The target is a glutaredoxin from Bacillota, a member of a family of small thiol-disulfide redox proteins. The site is a patch of loops and adjoining helices around its Cys-Pro-Tyr-Cys motif, and the binder is a 113-residue nanobody. All structures and outcomes here are computed predictions, untested by experiment.

Target sequence: MKKITAFYLTGCPYCANAKKALKDLIAENPEYGKVEIDWIEETQHPDLVAGHQYYYDPSMFDGFHKLYEAQPGESFEETKANVRRVLDYALKY

Starting nanobody: QVQLQESGGGLVQPGGSLRLSCAASGTISNIFYMGWYRQAPGKERELVASILYDGTTNYAESVEGRFTISRDNVKNTLYLQMNSLKPEDTAMYYCRDGHYRSWGQGTQVTVSS

Computed backbone of the complex, before any changes:
């Protein structure tokens, strides 16, 4: 099972959507709750952001491998599908 | 990369107003997220207000109803209108772009009687 690093910004609605989607997904399938996600606020931890290539928040990584990066205009439903793919990845490997 | 320059800080009495500006070196119309942050002596830097590319805004609870963030994509400038200023608002104010993660140098706001 892979540990996930999720970079976010305080006050970002796409970040809030991803966190809500995570809660909804765990409620639908409790196995998703086994995935460890380390939520890192990027302005507070520039040292932890270093070496990760992304432009938009949130962005989710396995180590330095980007699994998901939010895009402008992304709907909640699209965000939830993307977060589900990250959780499925983490459970499988 | 974008370079950011803050201005508009100063000394003001409680209840007063200031308007901060953040001039960007390039177009900001495609920058997903921009924000104003502040840092008081001995405290961590905190988010004050943020604005998305589509105009959606967010405010820290302590400033909601008193501060207004806006952006002018023609002038490539981010603004913070600060009304009903309190001594607790005294801090160095920084603008930040969320795409390149650039910070300005800061502008000091001091609210003192």

Numbering runs sequentially along each chain, without an antibody scheme. On the target, the site takes in the stretch from Leu9 to Tyr14, the helical residues Glu42 to Gln44 and Val49, a tyrosine-rich loop from Tyr54 to Pro58, and a loop around Pro72. The starting nanobody meets it with all three CDRs and part of its framework. Its Arg96 forms a salt bridge with the target's Glu42, while framework Tyr37 and Trp103 rest on the target's Thr43. Every edit is made in the binder, and each variant is built on and compared with the running best, initially the starting design.

The first variant, F32Y, adds a hydroxyl to a CDR1 phenylalanine that lies against the target's Tyr14, Tyr56 and Pro72. The modelled interface deteriorates. The variant cannot be placed reliably on the target, so its contacts are unknown. One possibility is that the hydroxyl is crowded among these rings or buried without a partner.

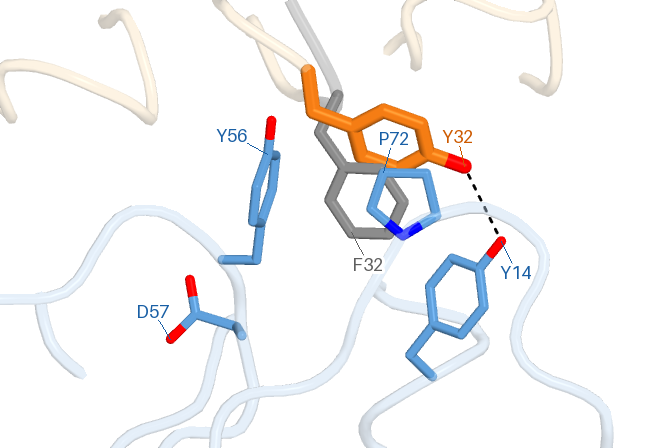
F32Y near the target's Tyr14, Tyr56 and Pro72, with the old side chain gray, the new one orange and target residues blue. These views use one predicted model apiece and draw its polar contacts as dashes; a bond that most other predictions lack is treated as absent in the text.

N58V and H99F come together, making two polar residues hydrophobic. In CDR2, Asn58 touches the target's Gly11, and in CDR3, His99 leans on the target's Tyr55. The pair is predicted to weaken binding. No dependable binding arrangement emerges, and neither edit can be singled out as the cause.

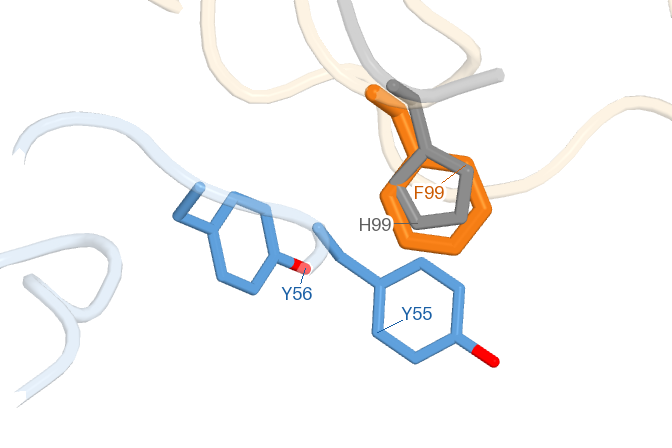
H99F beside the target's Tyr55 and Tyr56.

Y53S with H99Q replaces two rings with polar side chains. Tyr53 in CDR2 contacts the target's Pro72 and hydrogen-bonds to the Gly73 backbone, while His99 meets the target's Tyr55. Computed binding goes down. The docking is uncertain. Serine lacks tyrosine's reach and glutamine lacks histidine's ring, so either loss could matter.

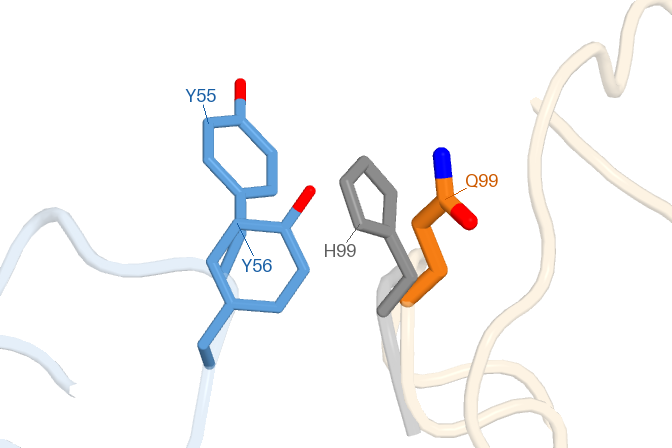
H99Q overlaid on the earlier pose, with the target's Tyr55 and Tyr56.

The next variant combines L52F and G98N. Leu52 in CDR2 sits on the target's Pro13, and Gly98 in CDR3 only grazes the target's Tyr55 and Asp57. The modelled interface improves, and this becomes the running best. Phe52 spreads across the target's Gly11, Cys12 and Pro13, and Asn98 reaches its Leu9. The binder's Tyr53 and Tyr100 pick up the target's Tyr56 and Tyr55 respectively, while Phe32 loses its earlier contacts. A broad ring plausibly suits the exposed backbone and proline of the motif, but the gain belongs to the two edits jointly.

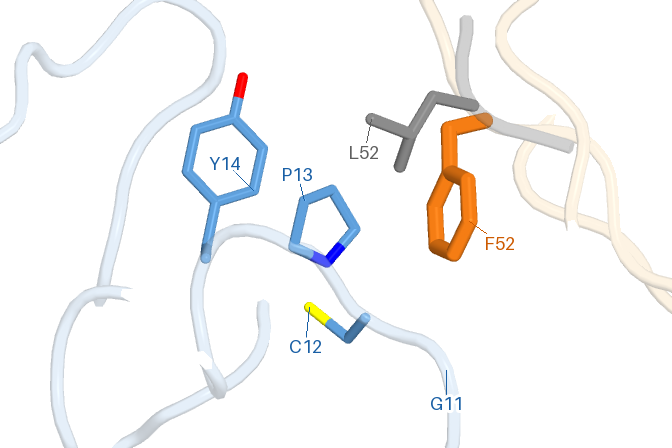
L52F against the target's Gly11, Cys12, Pro13 and Tyr14.

R101S shortens a CDR3 arginine that now lies along the target's Glu42, Val49 and Tyr54 and hydrogen-bonds to the Tyr54 backbone. The edit is computed to be unfavorable. The complex no longer settles into a trustworthy arrangement, perhaps because serine is too short to reach these partners.

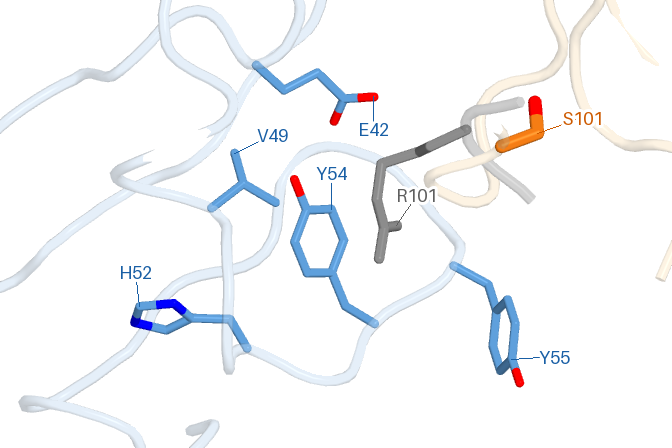
R101S overlaid on the earlier pose, with the target's Glu42, Val49 and Tyr54.

Y33W enlarges the CDR1 tyrosine that rests on the target's Leu9. Predicted binding weakens. With the binder's position unresolved, the reason is a guess: the indole may be too wide for the space, and it cannot offer a hydrogen bond where the tyrosine hydroxyl does.

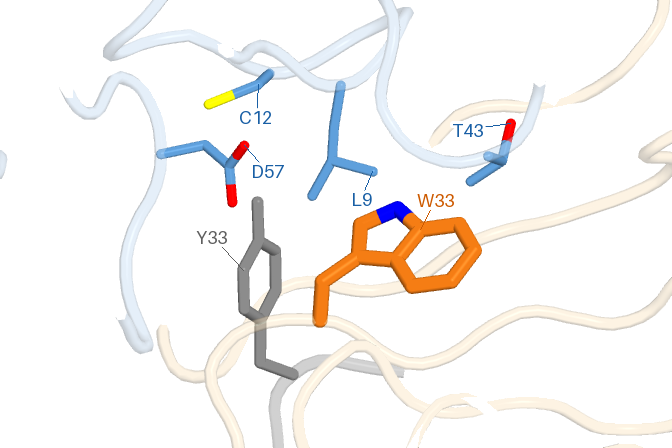
Y33W near the target's Leu9, Cys12 and Asp57.

Y53M is paired with R101D. Tyr53 contacts the target's Tyr56 and Pro72, and Arg101 spans its Glu42, Val49 and Tyr54. The modelled interface deteriorates sharply, and no reliable placement is found. Aspartate would bring a negative charge toward the target's Glu42, and methionine gives up an aromatic ring. Both are plausible costs that this variant cannot separate.

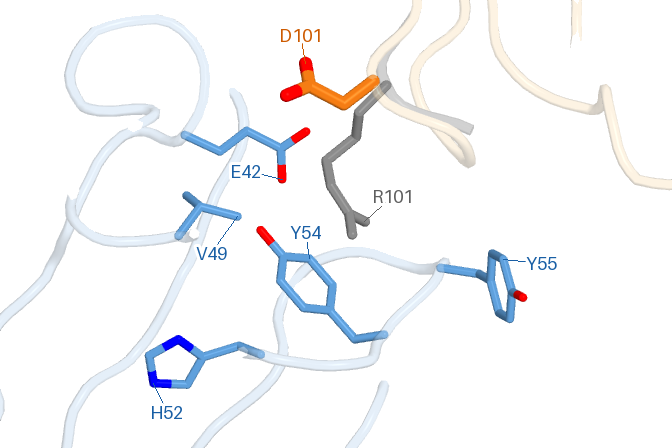
R101D overlaid on the earlier pose, with the target's Glu42, Val49 and Tyr54.

Y33P puts proline in place of the tyrosine that touches the target's Leu9. Computed binding drops. The prediction leaves the docking in doubt. Proline has little reach and lacks a backbone NH, so it could both lose the contact and disturb the strand leading out of CDR1.

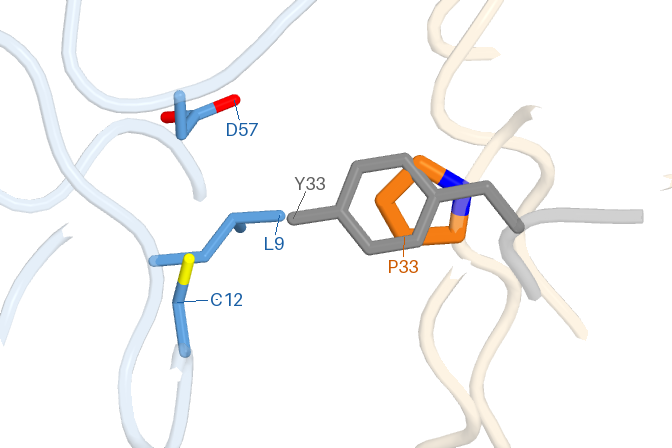
Y33P near the target's Leu9, Cys12 and Asp57.

N98D turns the amide that meets the target's Leu9 into a carboxylate of nearly the same shape. This is predicted to weaken binding greatly. There is no credible complex to inspect, but the similar size points toward chemistry. A charge beside a leucine is costly to strip of water, and the target's nearby Asp57 may repel it.

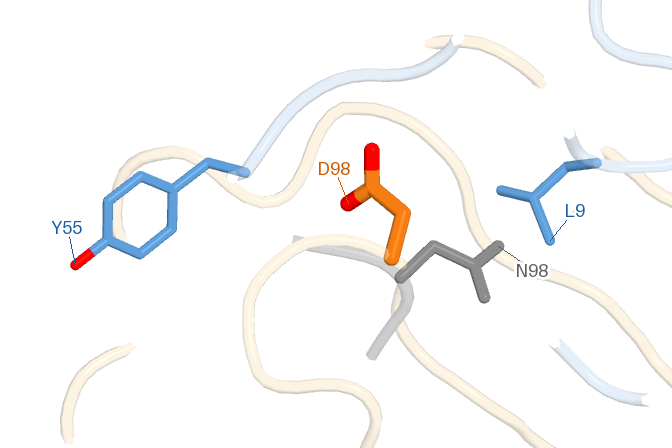
N98D beside the target's Leu9 and Tyr55.

Y53L and N98W follow together. Tyr53 lies against the target's Tyr56 and Pro72, and Asn98 against its Leu9. The combination is computed to be highly unfavorable, and the binder finds no well-defined position. Tryptophan may overfill the space at 98, although the ring lost at 53 could also contribute.

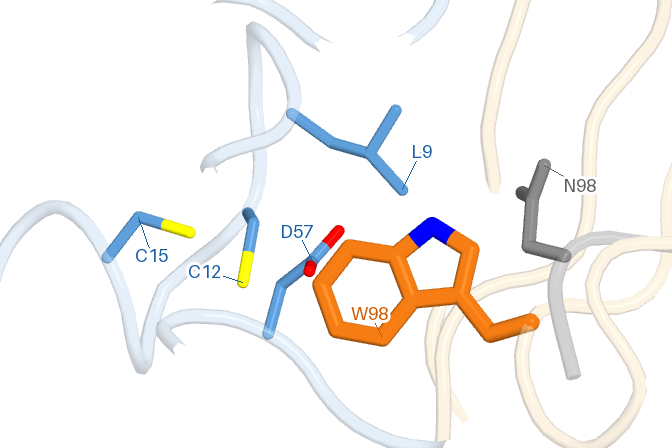
N98W among the target's Leu9, Cys12, Cys15 and Asp57.

N98Y, made alone, swaps the asparagine next to the target's Leu9 for an aromatic residue. Computed binding falls steeply. Again the placement is unreliable. Taken with the aspartate variant, this suggests that position 98 tolerates neither bulk nor negative charge, even though its neighbor on the target is hydrophobic.

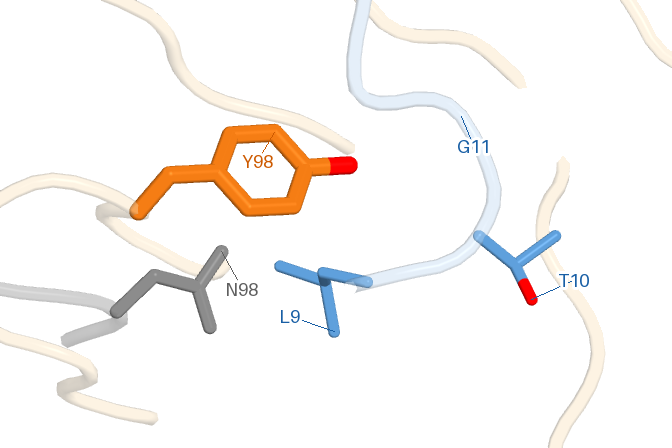
N98Y near the target's Leu9, Thr10 and Gly11.

R101H exchanges the arginine that contacts the target's Glu42, Val49 and Tyr54, and bonds to the Tyr54 backbone, for a compact ring. The edit is predicted to strengthen binding and is carried forward. His101 keeps only the packing with Tyr54, while the binder's Tyr33 gains a hydrogen bond to the target's Asp57. The imidazole may suit Tyr54 and let the binder seat differently. The arginine's wider reach appears dispensable, so a residue with fewer contacts can still serve the whole interface better.

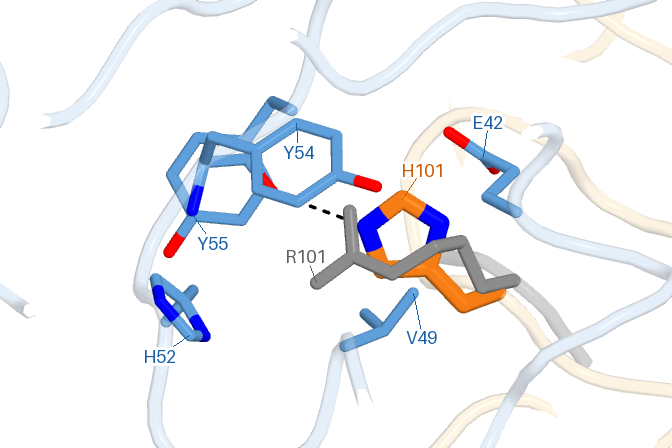
R101H with the target's Glu42, Val49 and Tyr54.

Y100P replaces the CDR3 tyrosine that lies on the target's Tyr55. The modelled interface deteriorates severely. No convincing arrangement remains. Proline removes a contact between aromatic rings and restricts the backbone, which may also displace the binder's neighboring His99 and His101.

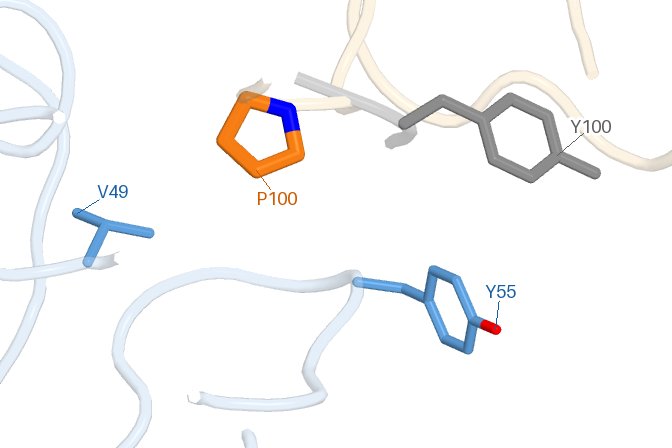
Y100P overlaid on the earlier pose, with the target's Val49 and Tyr55.

H101V substitutes a branched aliphatic residue for the histidine touching the target's Tyr54. Predicted binding goes down by a large margin, and the docking becomes uncertain. Histidine and arginine both carry a flat, polar group that can reach a tyrosine ring. Valine and serine do not, which may explain why both fare poorly here.

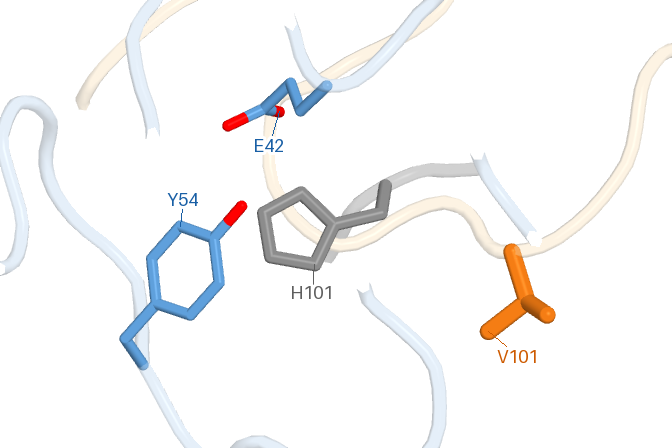
H101V overlaid on the earlier pose, with the target's Glu42 and Tyr54.

Y33G removes a side chain that now contacts the target's Leu9 and Tyr56 and hydrogen-bonds to both the side chain and the backbone of Asp57. The edit is computed to be unfavorable. Gly33 makes no lasting contact, though the binder's Phe32 picks up the target's Tyr56 and Phe52 picks up its Leu9. That substitute packing probably cannot make up for the lost ring and hydrogen bonds.

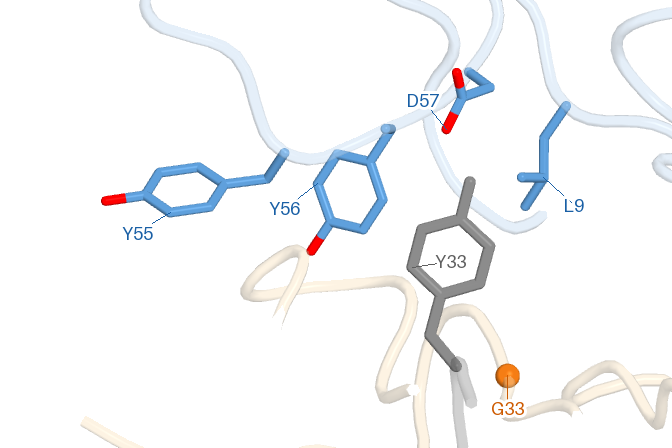
Y33G near the target's Leu9, Tyr56 and Asp57.

F52S puts a small polar residue in place of the ring covering the target's Gly11, Cys12 and Pro13. Computed binding drops heavily. Ser52 retains only Pro13. The binder's Tyr33 now touches the target's Cys12 but loses its hydrogen bond to Asp57, and Arg96 loses its packing against the target's Glu42. This single edit supports a real role for Phe52, which seems both to cover the motif and to steady contacts elsewhere.

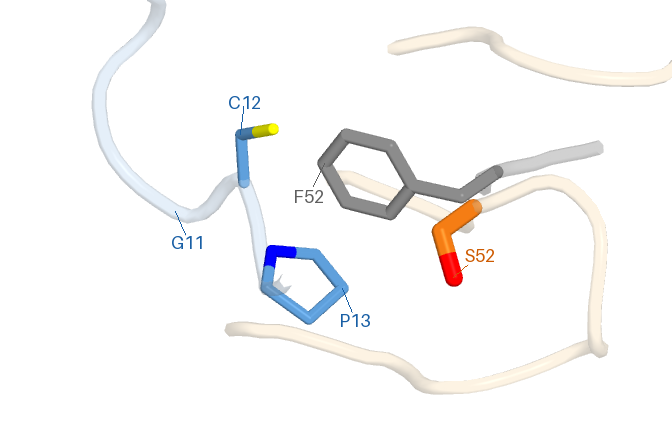
F52S against the target's Gly11, Cys12 and Pro13.

N58Y enlarges the CDR2 asparagine that touches the target's Gly11. The modelled interface improves, making this the running best. Tyr58 covers the target's Thr10 as well as Gly11. Farther away, the binder's Ile31 reaches the target's Pro72 and its Asp54 reaches the target's Tyr14. Glycine leaves the backbone exposed, so a flat ring can probably lie close against this loop.

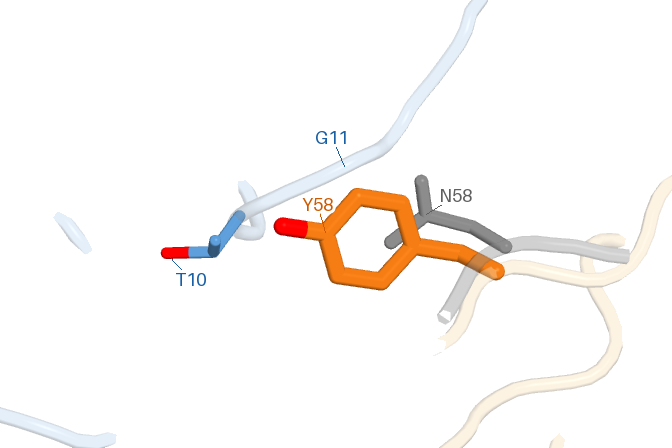
N58Y against the target's Thr10 and Gly11.

N30E introduces a negative charge at a CDR1 position that has no persistent contact with the target. It is predicted to weaken binding. Glu30 makes no lasting contact either, but the new Ile31 and Asp54 contacts vanish. A hydrogen bond to the target's Asp57 backbone is lost from the binder's Tyr53 and gained by Tyr33. Direct contacts do not explain the result, and a shift in CDR1 is one possibility.

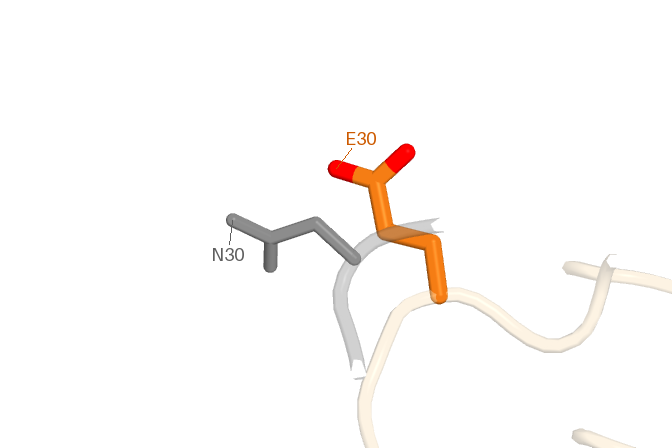
N30E, with no target residue close enough to be drawn.

Y33Q is combined with H101R, a return to arginine. Tyr33 contacts the target's Leu9 and Tyr56 and hydrogen-bonds to Asp57, while His101 rests on the target's Tyr54. Computed binding goes down. Gln33 only brushes Tyr56, whereas Arg101 recovers its former contacts and backbone hydrogen bond. The Ile31 and Asp54 contacts disappear, as does the bond from the binder's Tyr53 to the target's Asp57 backbone. Earlier single edits favor both Tyr33 and His101, so either replacement may contribute.

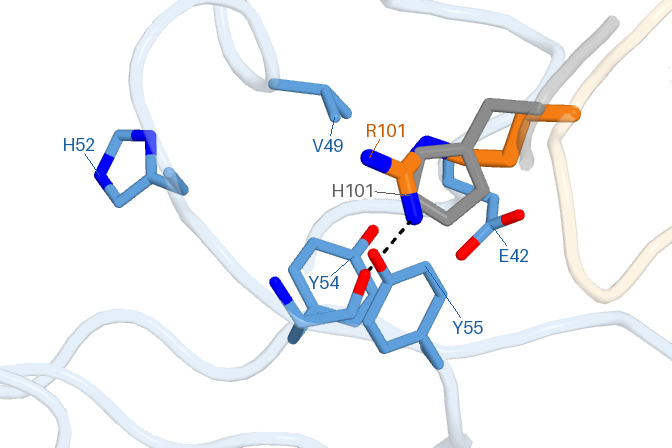
H101R with the target's Glu42, Val49 and Tyr54.

The best design overall carries L52F, N58Y, G98N and R101H. It is predicted to bind far better than the starting nanobody, although confidence in its modelled interface is only moderate.

Final nanobody: QVQLQESGGGLVQPGGSLRLSCAASGTISNIFYMGWYRQAPGKERELVASIFYDGTTYYAESVEGRFTISRDNVKNTLYLQMNSLKPEDTAMYYCRDNHYHSWGQGTQVTVSS

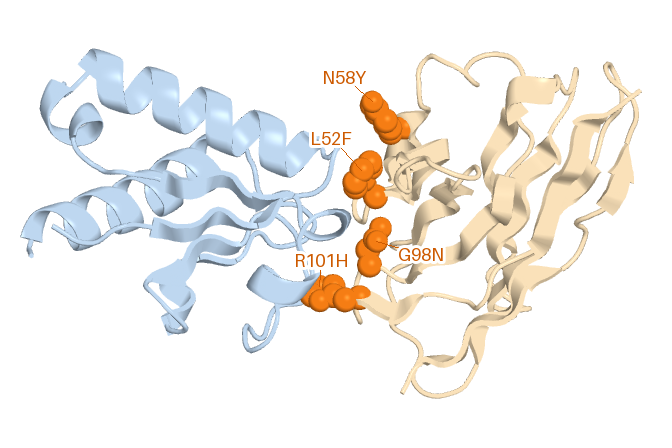
The whole final complex, with the target pale blue, the binder pale orange and the side chains that differ from the start as orange spheres.

Against this target, the predictions favor aromatic cover over the stretch from Leu9 to Pro13, supplied by the binder's Phe52 and Tyr58. They favor tyrosine at binder position 33, where the ring meets the target's Leu9 and Tyr56 and the hydroxyl can bond to Asp57. Along the target's Tyr54 and Tyr55, they favor the binder's Tyr100 and His101, with a small neutral residue such as Asn98 beside the target's Leu9.

The binder's Tyr53 and His99 also look worth keeping, though they were changed only in pairs. Tyr53 ends up among the target's Tyr14, Tyr56, Gln71 and Pro72, bonded to the Asp57 backbone. The Arg96 salt bridge to the target's Glu42 and the framework contacts with its Thr10, Thr43 and Gln44 are present at both start and finish, but were never probed by an edit.

In the binder, the predictions argue against bulk or negative charge at 98, serine or valine at 101, serine at 52, proline at 100, and each replacement tried for Tyr33. They also disfavor tyrosine at 32 in the starting design, and glutamate at 30, even though that position makes no steady contact with the target.